Side-chain chemistry at a nanobody interface with a thioester reductase domain-containing protein

The starting design was a 115-residue nanobody (VHH), modelled against a thioester reductase (TE) domain-containing protein from Actinomycetota.

Target sequence, possibly one domain of the protein: MIAEALAGKRVAVTGATGFLGTALVERLLRSVPDCELVLLVRPGRRASAADRARREIFRNDCFDRLRSEVGDRFDAEVERRVRVVAGDVAVDGLGLGDEDRPLFASADVVVHSGGRELRLARRHRSRGQSPRSGAGGRPAS

Starting nanobody: EVQLVESGGGLVQAGESLRLSCAASGSDDEFLLMGWYRQPPGKQREGVAAITDTGIKNYAESVKGRFAISKANAKNTVYLQMNSLRPEDTAVYYCKVLVGTKGYWGQGTQVTVSS

Co-folded model of the target and the binder:
Amino acid sequence: MIAEALAGKRVAVTGATGFLGTALVERLLRSVPDCELVLLVRPGRRASAADRARREIFRNDCFDRLRSEVGDRFDAEVERRVRVVAGDVAVDGLGLGDEDRPLFASADVVVHSGGRELRLARRHRSRGQSPRSGAGGRPAS
Amino acid sequence: EVQLVESGGGLVQAGESLRLSCAASGSDDEFLLMGWYRQPPGKQREGVAAITDTGIKNYAESVKGRFAISKANAKNTVYLQMNSLRPEDTAVYYCKVLVGTKGYWGQGTQVTVSS
Repeated sequence: MIAEALAGKRVAVTGATGFLGTALVERLLRSVPDCELVLLVRPGRRASAADRARREIFRNDCFDRLRSEVGDRFDAEVERRVRVVAGDVAVDGLGLGDEDRPLFASADVVVHSGGRELRLARRHRSRGQSPRSGAGGRPAS
Repeated sequence: EVQLVESGGGLVQAGESLRLSCAASGSDDEFLLMGWYRQPPGKQREGVAAITDTGIKNYAESVKGRFAISKANAKNTVYLQMNSLRPEDTAVYYCKVLVGTKGYWGQGTQVTVSS
């Protein structure tokens, strides 16, 4: 039933590196043939969003069964079906760059699997950059 | 309107077991994911275990080999069998489900593990 509804669709997933989101990505790849996934992943301090997805999602143990079933084709299947975009659900407009925003916006379905609300189009409220240097790293409220 | 009812929490001694239950109701849509988070005292909520509607499971490293998640398909109910409990497992345990495109949280059930 879910496979029929999403077959051939583009599915955007937020929170994909989160606990439930990783399991959701495995479920979609296993059960919904020909769906394309667009994963919103926050980059790390030293790692791109793509690097984080590779290490934190696709090397997760919940993929062990799928890797075994697909065998040598696993990496190629992930490359074929998954697009990773750098962004952050806590940032207005999801922090998407100009090249990624059309891709994410083209999704037929968006699944928010993280614990935080999506924040879209709140430019004035989102201008809280870090305090000027010398502030001691106090977190913004 | 999705409703989640957690049960099975309580006070136990280290080394003992508990089984948590979460029954989900109030939606015609498929429950894609069901799982458990926990919030230890004074700490942020963290993931514990999740299961998909097809039975694929994900566990936090700290509970692998001790905790087992399962579901009863006909009842939209997820279970967490917690064995070999440790004081650091003390937390409020929350059920979370993903229905359609939305996540829903349960009210939480307290688990306290004494030495």

Residues are numbered sequentially along each chain, not by an antibody scheme. All structures and effects came from computation, and none was measured by experiment.

The nanobody sat against a target helix bearing F19, L20, A23 and L24, covering this nonpolar patch with its own L32 and L33 (CDR1), Y37 (framework), A50 (CDR2) and L98 (CDR3), among others. Polar contacts lay around the patch. Binder D53 and K64 formed salt bridges with target R27 and D61, respectively, while binder E30 and K96 hydrogen-bonded to the target backbone at I2 and G114. Each variant was made from, and compared with, the best design so far, called the baseline.

1. T54→S + L98→P + G100→S altered a threonine resting on target R27, a leucine against target L24 and V111, and a glycine with no steady partner. Computed against the baseline, the combination was negative for binding. No reliable complex emerged. Proline may have distorted CDR3, but its effect could not be separated from the others.

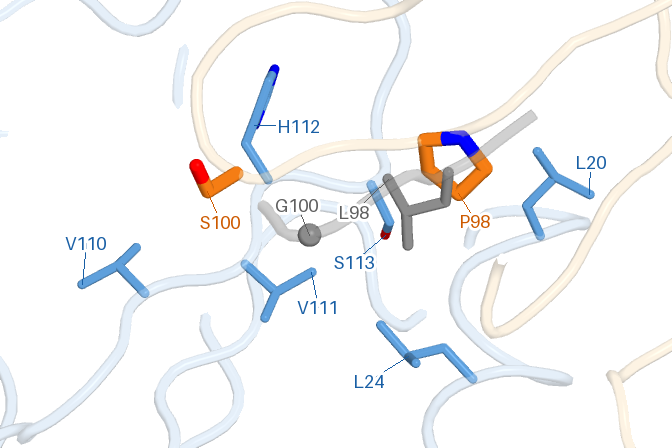
L98→P and G100→S, overlaid on the earlier pose near target L24 and V111, with old side chains gray, new ones orange and target residues blue. The close-ups each come from a single predicted structure, whose polar contacts are dashed; some don't hold up in repeat predictions, and the text doesn't count them.

2. L98→T changed only the leucine that lay against target L24 and V111. It probably left the nanobody binding less tightly, according to the prediction. The binder could not be placed with confidence; threonine was perhaps too short and polar for these hydrophobic partners.

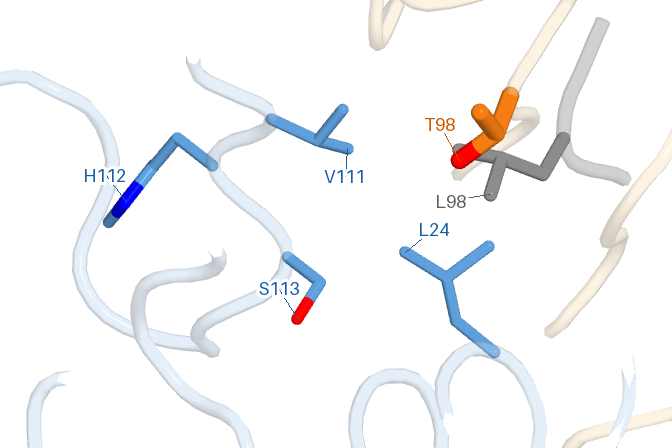
L98→T beside target L24, V111 and H112.

3. L32→W + K57→T replaced a CDR1 leucine touching target I2 and L24 and a CDR2 lysine grazing target C62. The predicted result was a gain in affinity, and the pair entered the baseline. W32 kept both partners and reached target L6, R27 and L28, although binder L98 lost target V111. T57 remained peripheral. The broad indole ring plausibly buried more nonpolar surface, though neither substitution was tested alone.

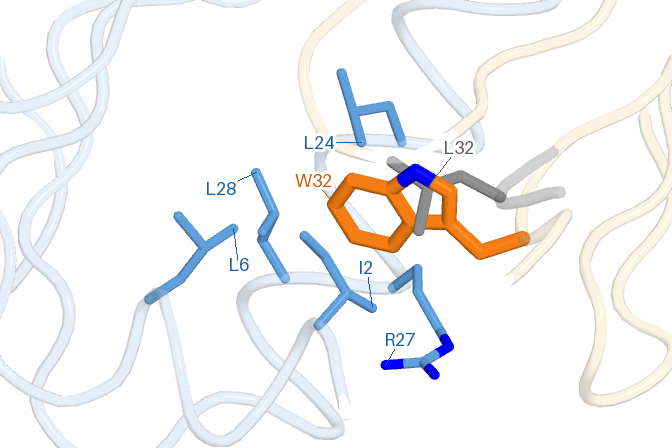
L32→W among target I2, L6, L24, R27 and L28.

4. Y59→P + L98→E changed a CDR2 tyrosine that brushed target F19 and the leucine on target L24. In this variant, predicted recognition of the target was poorer. The binding geometry was uncertain. A carboxylate beside nonpolar residues, a proline straining the backbone, or both could have been responsible.

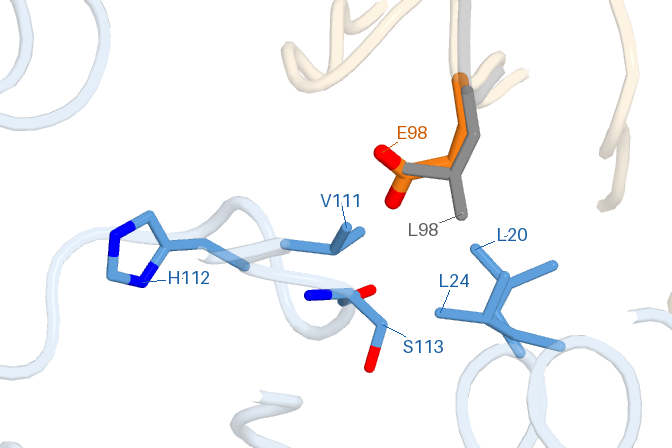
L98→E near target L20, L24 and V111.

5. I56→V shortened a CDR2 side chain lying against target E26, C62 and R65. The computed effect was flat for binding, so the baseline kept isoleucine. Valine still met E26 and C62 but no longer R65, suggesting that this last contact had contributed little.

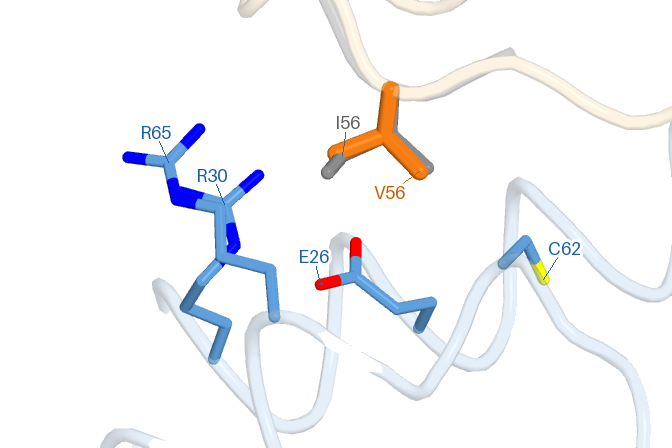
I56→V with target E26, C62 and R65.

6. L98→D put a short acid in place of the leucine contacting target L24. Binding was predicted to be less tight. No dependable pose was found, but the result fitted the threonine variant: this site seemed to disfavor short polar groups, which are costly to strip of water.

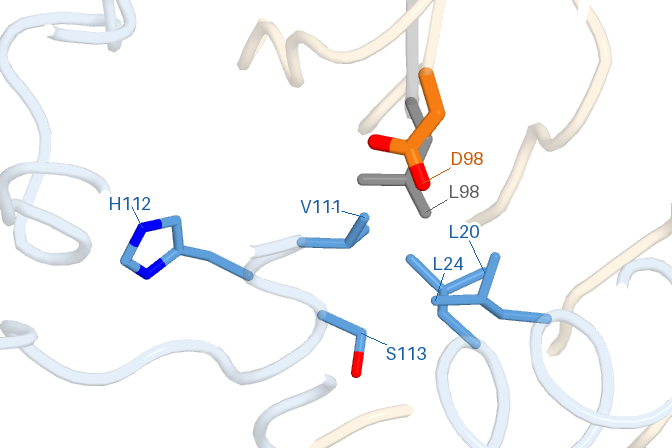
L98→D near target L20, L24 and V111.

7. K96→Y replaced a CDR3 lysine that leaned on target L20 and hydrogen-bonded to the backbone of target S113 and G114. The calculation pointed to a loss in affinity. Tyrosine preserved the L20 contact but neither hydrogen bond. Lysine likely suited the site because its flexible hydrocarbon stem carried an amine to the loop's carbonyls.

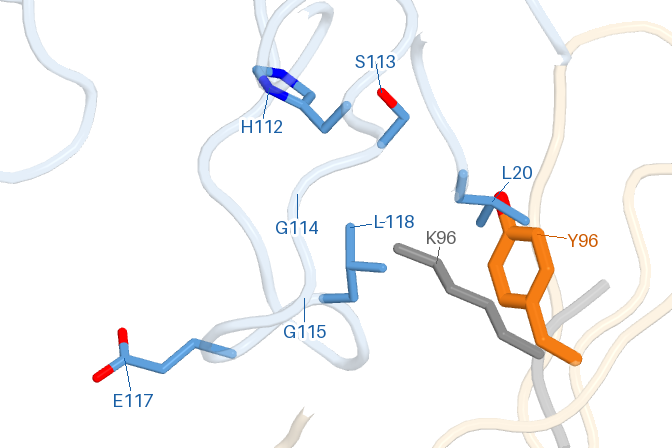
K96→Y beside target L20, S113 and G114.

8. G100→S + G103→P changed two CDR3 glycines that only skimmed target I2 and H112, respectively. Modelled recognition was intact but no better, and the baseline stood. Both new residues stayed at the margin, while binder L98 regained target V111 without evident benefit.

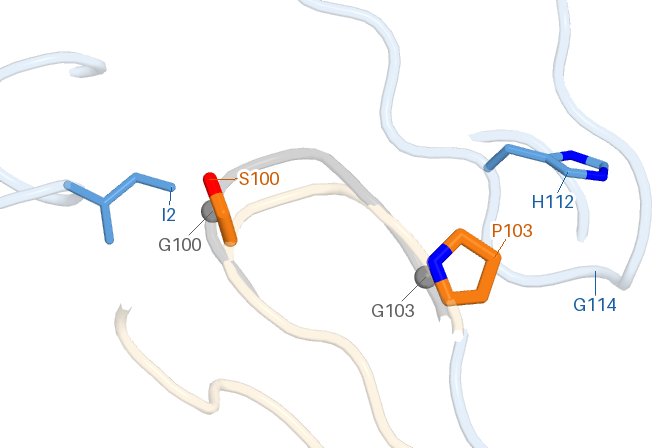
G103→P and G100→S with target I2, H112 and G114.

9. I56→L moved the branch point of the side chain touching target E26, C62 and R65. Relative to the baseline, it was computed to be negative for binding. The complex was poorly defined. Since valine had been tolerated and leucine matches isoleucine in size, shape was the likelier problem.

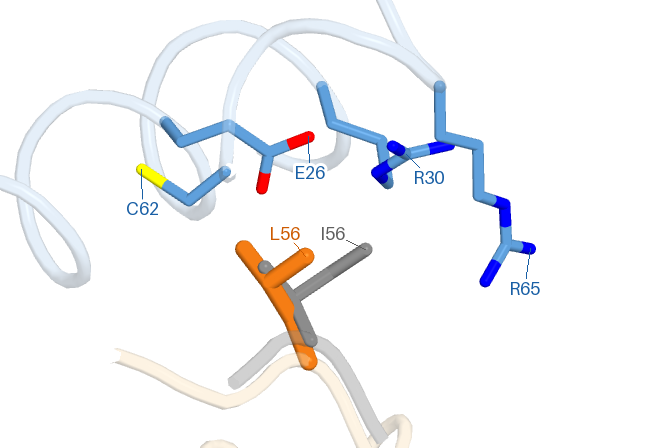
I56→L near target E26, R30, C62 and R65.

10. T52→L replaced a small polar CDR2 residue resting on target A23 and R27. The nanobody was expected to hold the target less tightly as a result. With no trustworthy pose, one could only infer that a larger, wholly nonpolar group suited the charged surroundings of target E26 and R27 poorly.

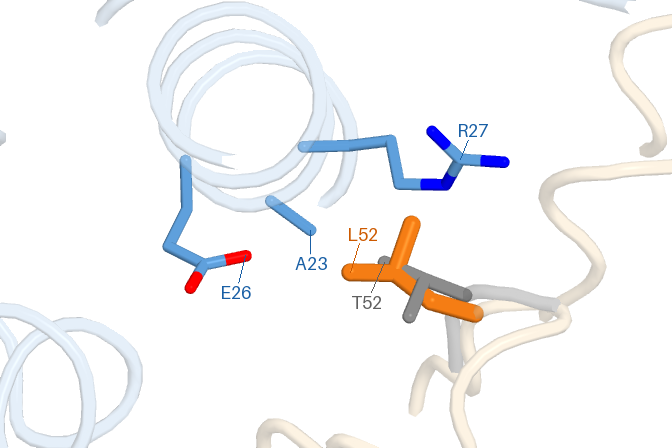
T52→L beside target A23, E26 and R27.

11. L33→F enlarged the CDR1 residue seated on target L20, A23 and L24. The prediction read as a large loss in affinity. The nanobody found no convincing placement, possibly because a rigid ring could not fit where leucine had nestled against the helix.

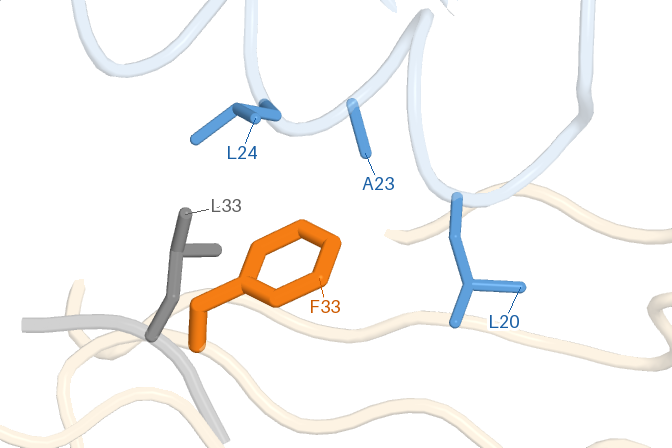
L33→F with target L20, A23 and L24.

12. E30→K + W32→L + L98→M reversed a charge beside target M1 and I2, removed the tryptophan spanning target I2, L6, L24, R27 and L28, and exchanged the leucine on target L24. Recognition was modelled as poorer. No firm contacts could be assigned, and the loss could not be pinned on any one substitution.

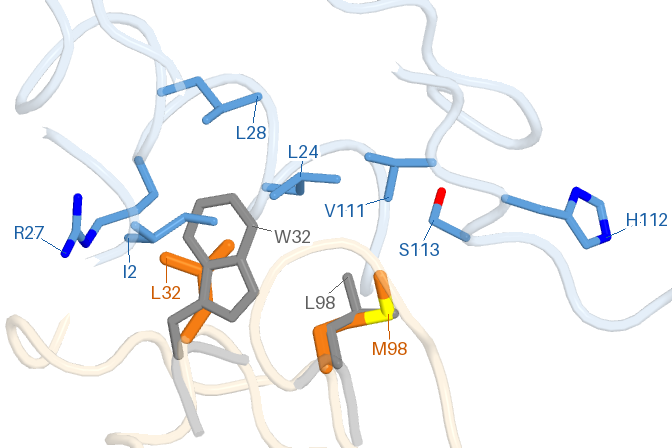
W32→L and L98→M near target I2, L24, L28 and V111.

13. T52→D placed an acid where threonine had touched target A23 and R27. The computed effect was strongly positive for binding, and this became the baseline. D52 formed a salt bridge with target R30, despite the like charge of target E26 nearby. The pose also shifted: binder E30 moved its backbone hydrogen bond from target I2 to M1, binder W32 traded target L24 and R27 for A5, and binder L98 recovered target V111. Because the similarly shaped leucine had fared worse here, charge pairing was the likely source of the gain.

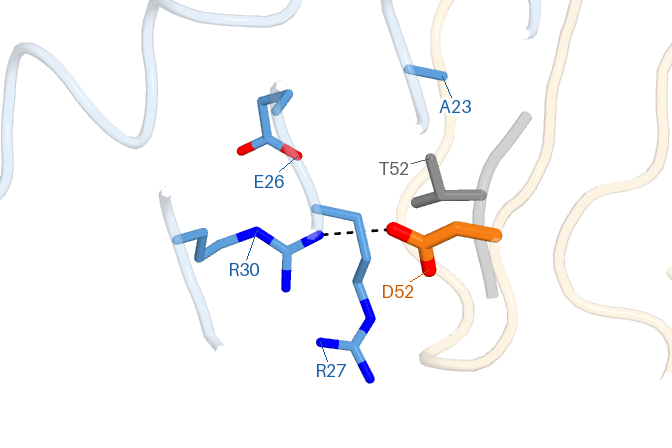
T52→D among target A23, E26, R27 and R30.

14. L33→G + I56→V removed the side chain on target L20, A23 and L24 and trimmed the one now resting on target R65. The pair probably loosened binding, by the prediction. G33 hardly reached L20, and V56 only brushed its neighbors, while binder W32 exchanged target A5 for L24 and L28. Uncovering the helix was the likelier cost, although valine's earlier tolerance at 56 predated the shift in pose.

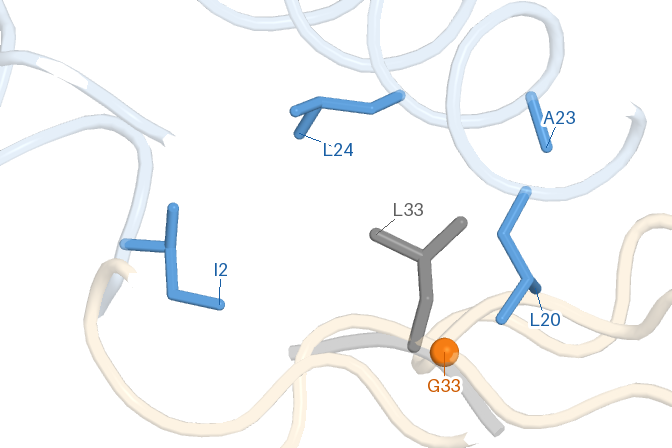
L33→G facing target L20, A23 and L24.

15. D53→I + N58→L + G103→A changed an aspartate paired with target R27, an asparagine against target C62, and a glycine now sharing backbone hydrogen bonds with target H112 and R116. The predicted loss in affinity was large. No clear arrangement resulted. Isoleucine could not have kept the salt bridge, but the other substitutions may also have contributed.

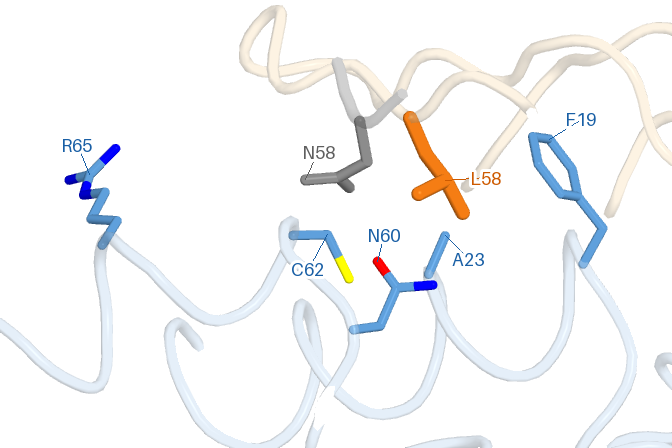
N58→L near target F19, N60, C62 and R65.

16. A50→V + I56→Q + T57→S altered an alanine on target F19, the isoleucine on target R65, and a threonine without a stable contact. Predicted recognition was better, and all three were carried forward. V50 added target A23, Q56 hydrogen-bonded to target E26 and R65, and S57 remained unengaged. Binder N58 gained a hydrogen bond to target D61, and binder W32 left target A5 for R27 and L28. Glutamine's amide both donates and accepts hydrogen bonds, which plausibly suited a site between an acid and a base, but fuller packing by valine may have mattered too.

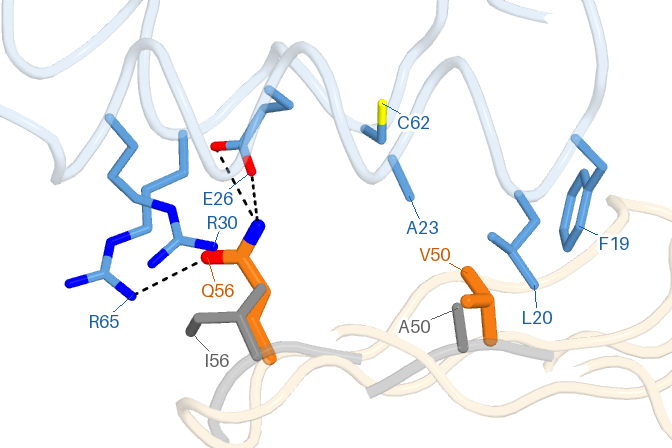
I56→Q and A50→V with target F19, A23, E26 and R65.

17. Q56→V + L98→R replaced the glutamine bonded to target E26 and R65 and the leucine now contacting target L20, L24 and V111. Computed against the baseline, the pair was strongly negative for binding. The pose could not be established. Valine lacked the amide and arginine brought bulk and charge to a nonpolar site, so either or both could have done the damage.

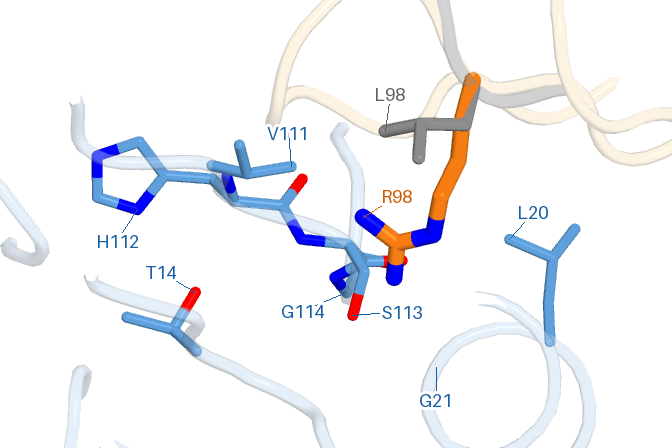
L98→R, overlaid on the earlier pose near target L20, V111 and H112.

The best design overall was variant 16, which carried L32→W + A50→V + T52→D + I56→Q + K57→S relative to the start. It was predicted to bind far better than the starting nanobody, with a confidently modelled interface.

Final nanobody: EVQLVESGGGLVQAGESLRLSCAASGSDDEFWLMGWYRQPPGKQREGVAVIDDTGQSNYAESVKGRFAISKANAKNTVYLQMNSLRPEDTAVYYCKVLVGTKGYWGQGTQVTVSS

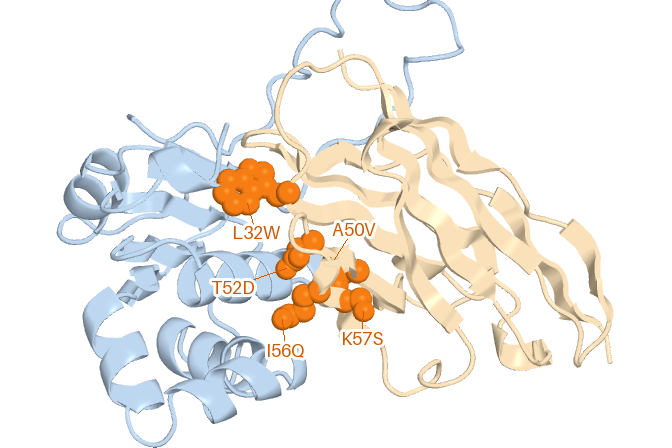
The final complex, with the target pale blue, the binder pale orange and side chains that differ from the start as orange spheres.

The predictions favored a closely fitted nonpolar center over target F19, L20, A23 and L24. On the binder, that meant leucine at 33 and 98, together with tryptophan at 32 and valine at 50, though the latter two were introduced only alongside other substitutions. Around this center they favored complementary polar groups: aspartate at 52 for target R30, the clearest single gain, and lysine at 96 for the backbone of target S113 and G114. Aspartate at 53 for target R27 and glutamine at 56 for target E26 and R65 fitted the same pattern, on evidence from combined variants. The predictions argued against an aromatic ring, and probably glycine, at binder position 33, short polar or charged residues at 98, leucine at 52 or 56, and tyrosine at 96.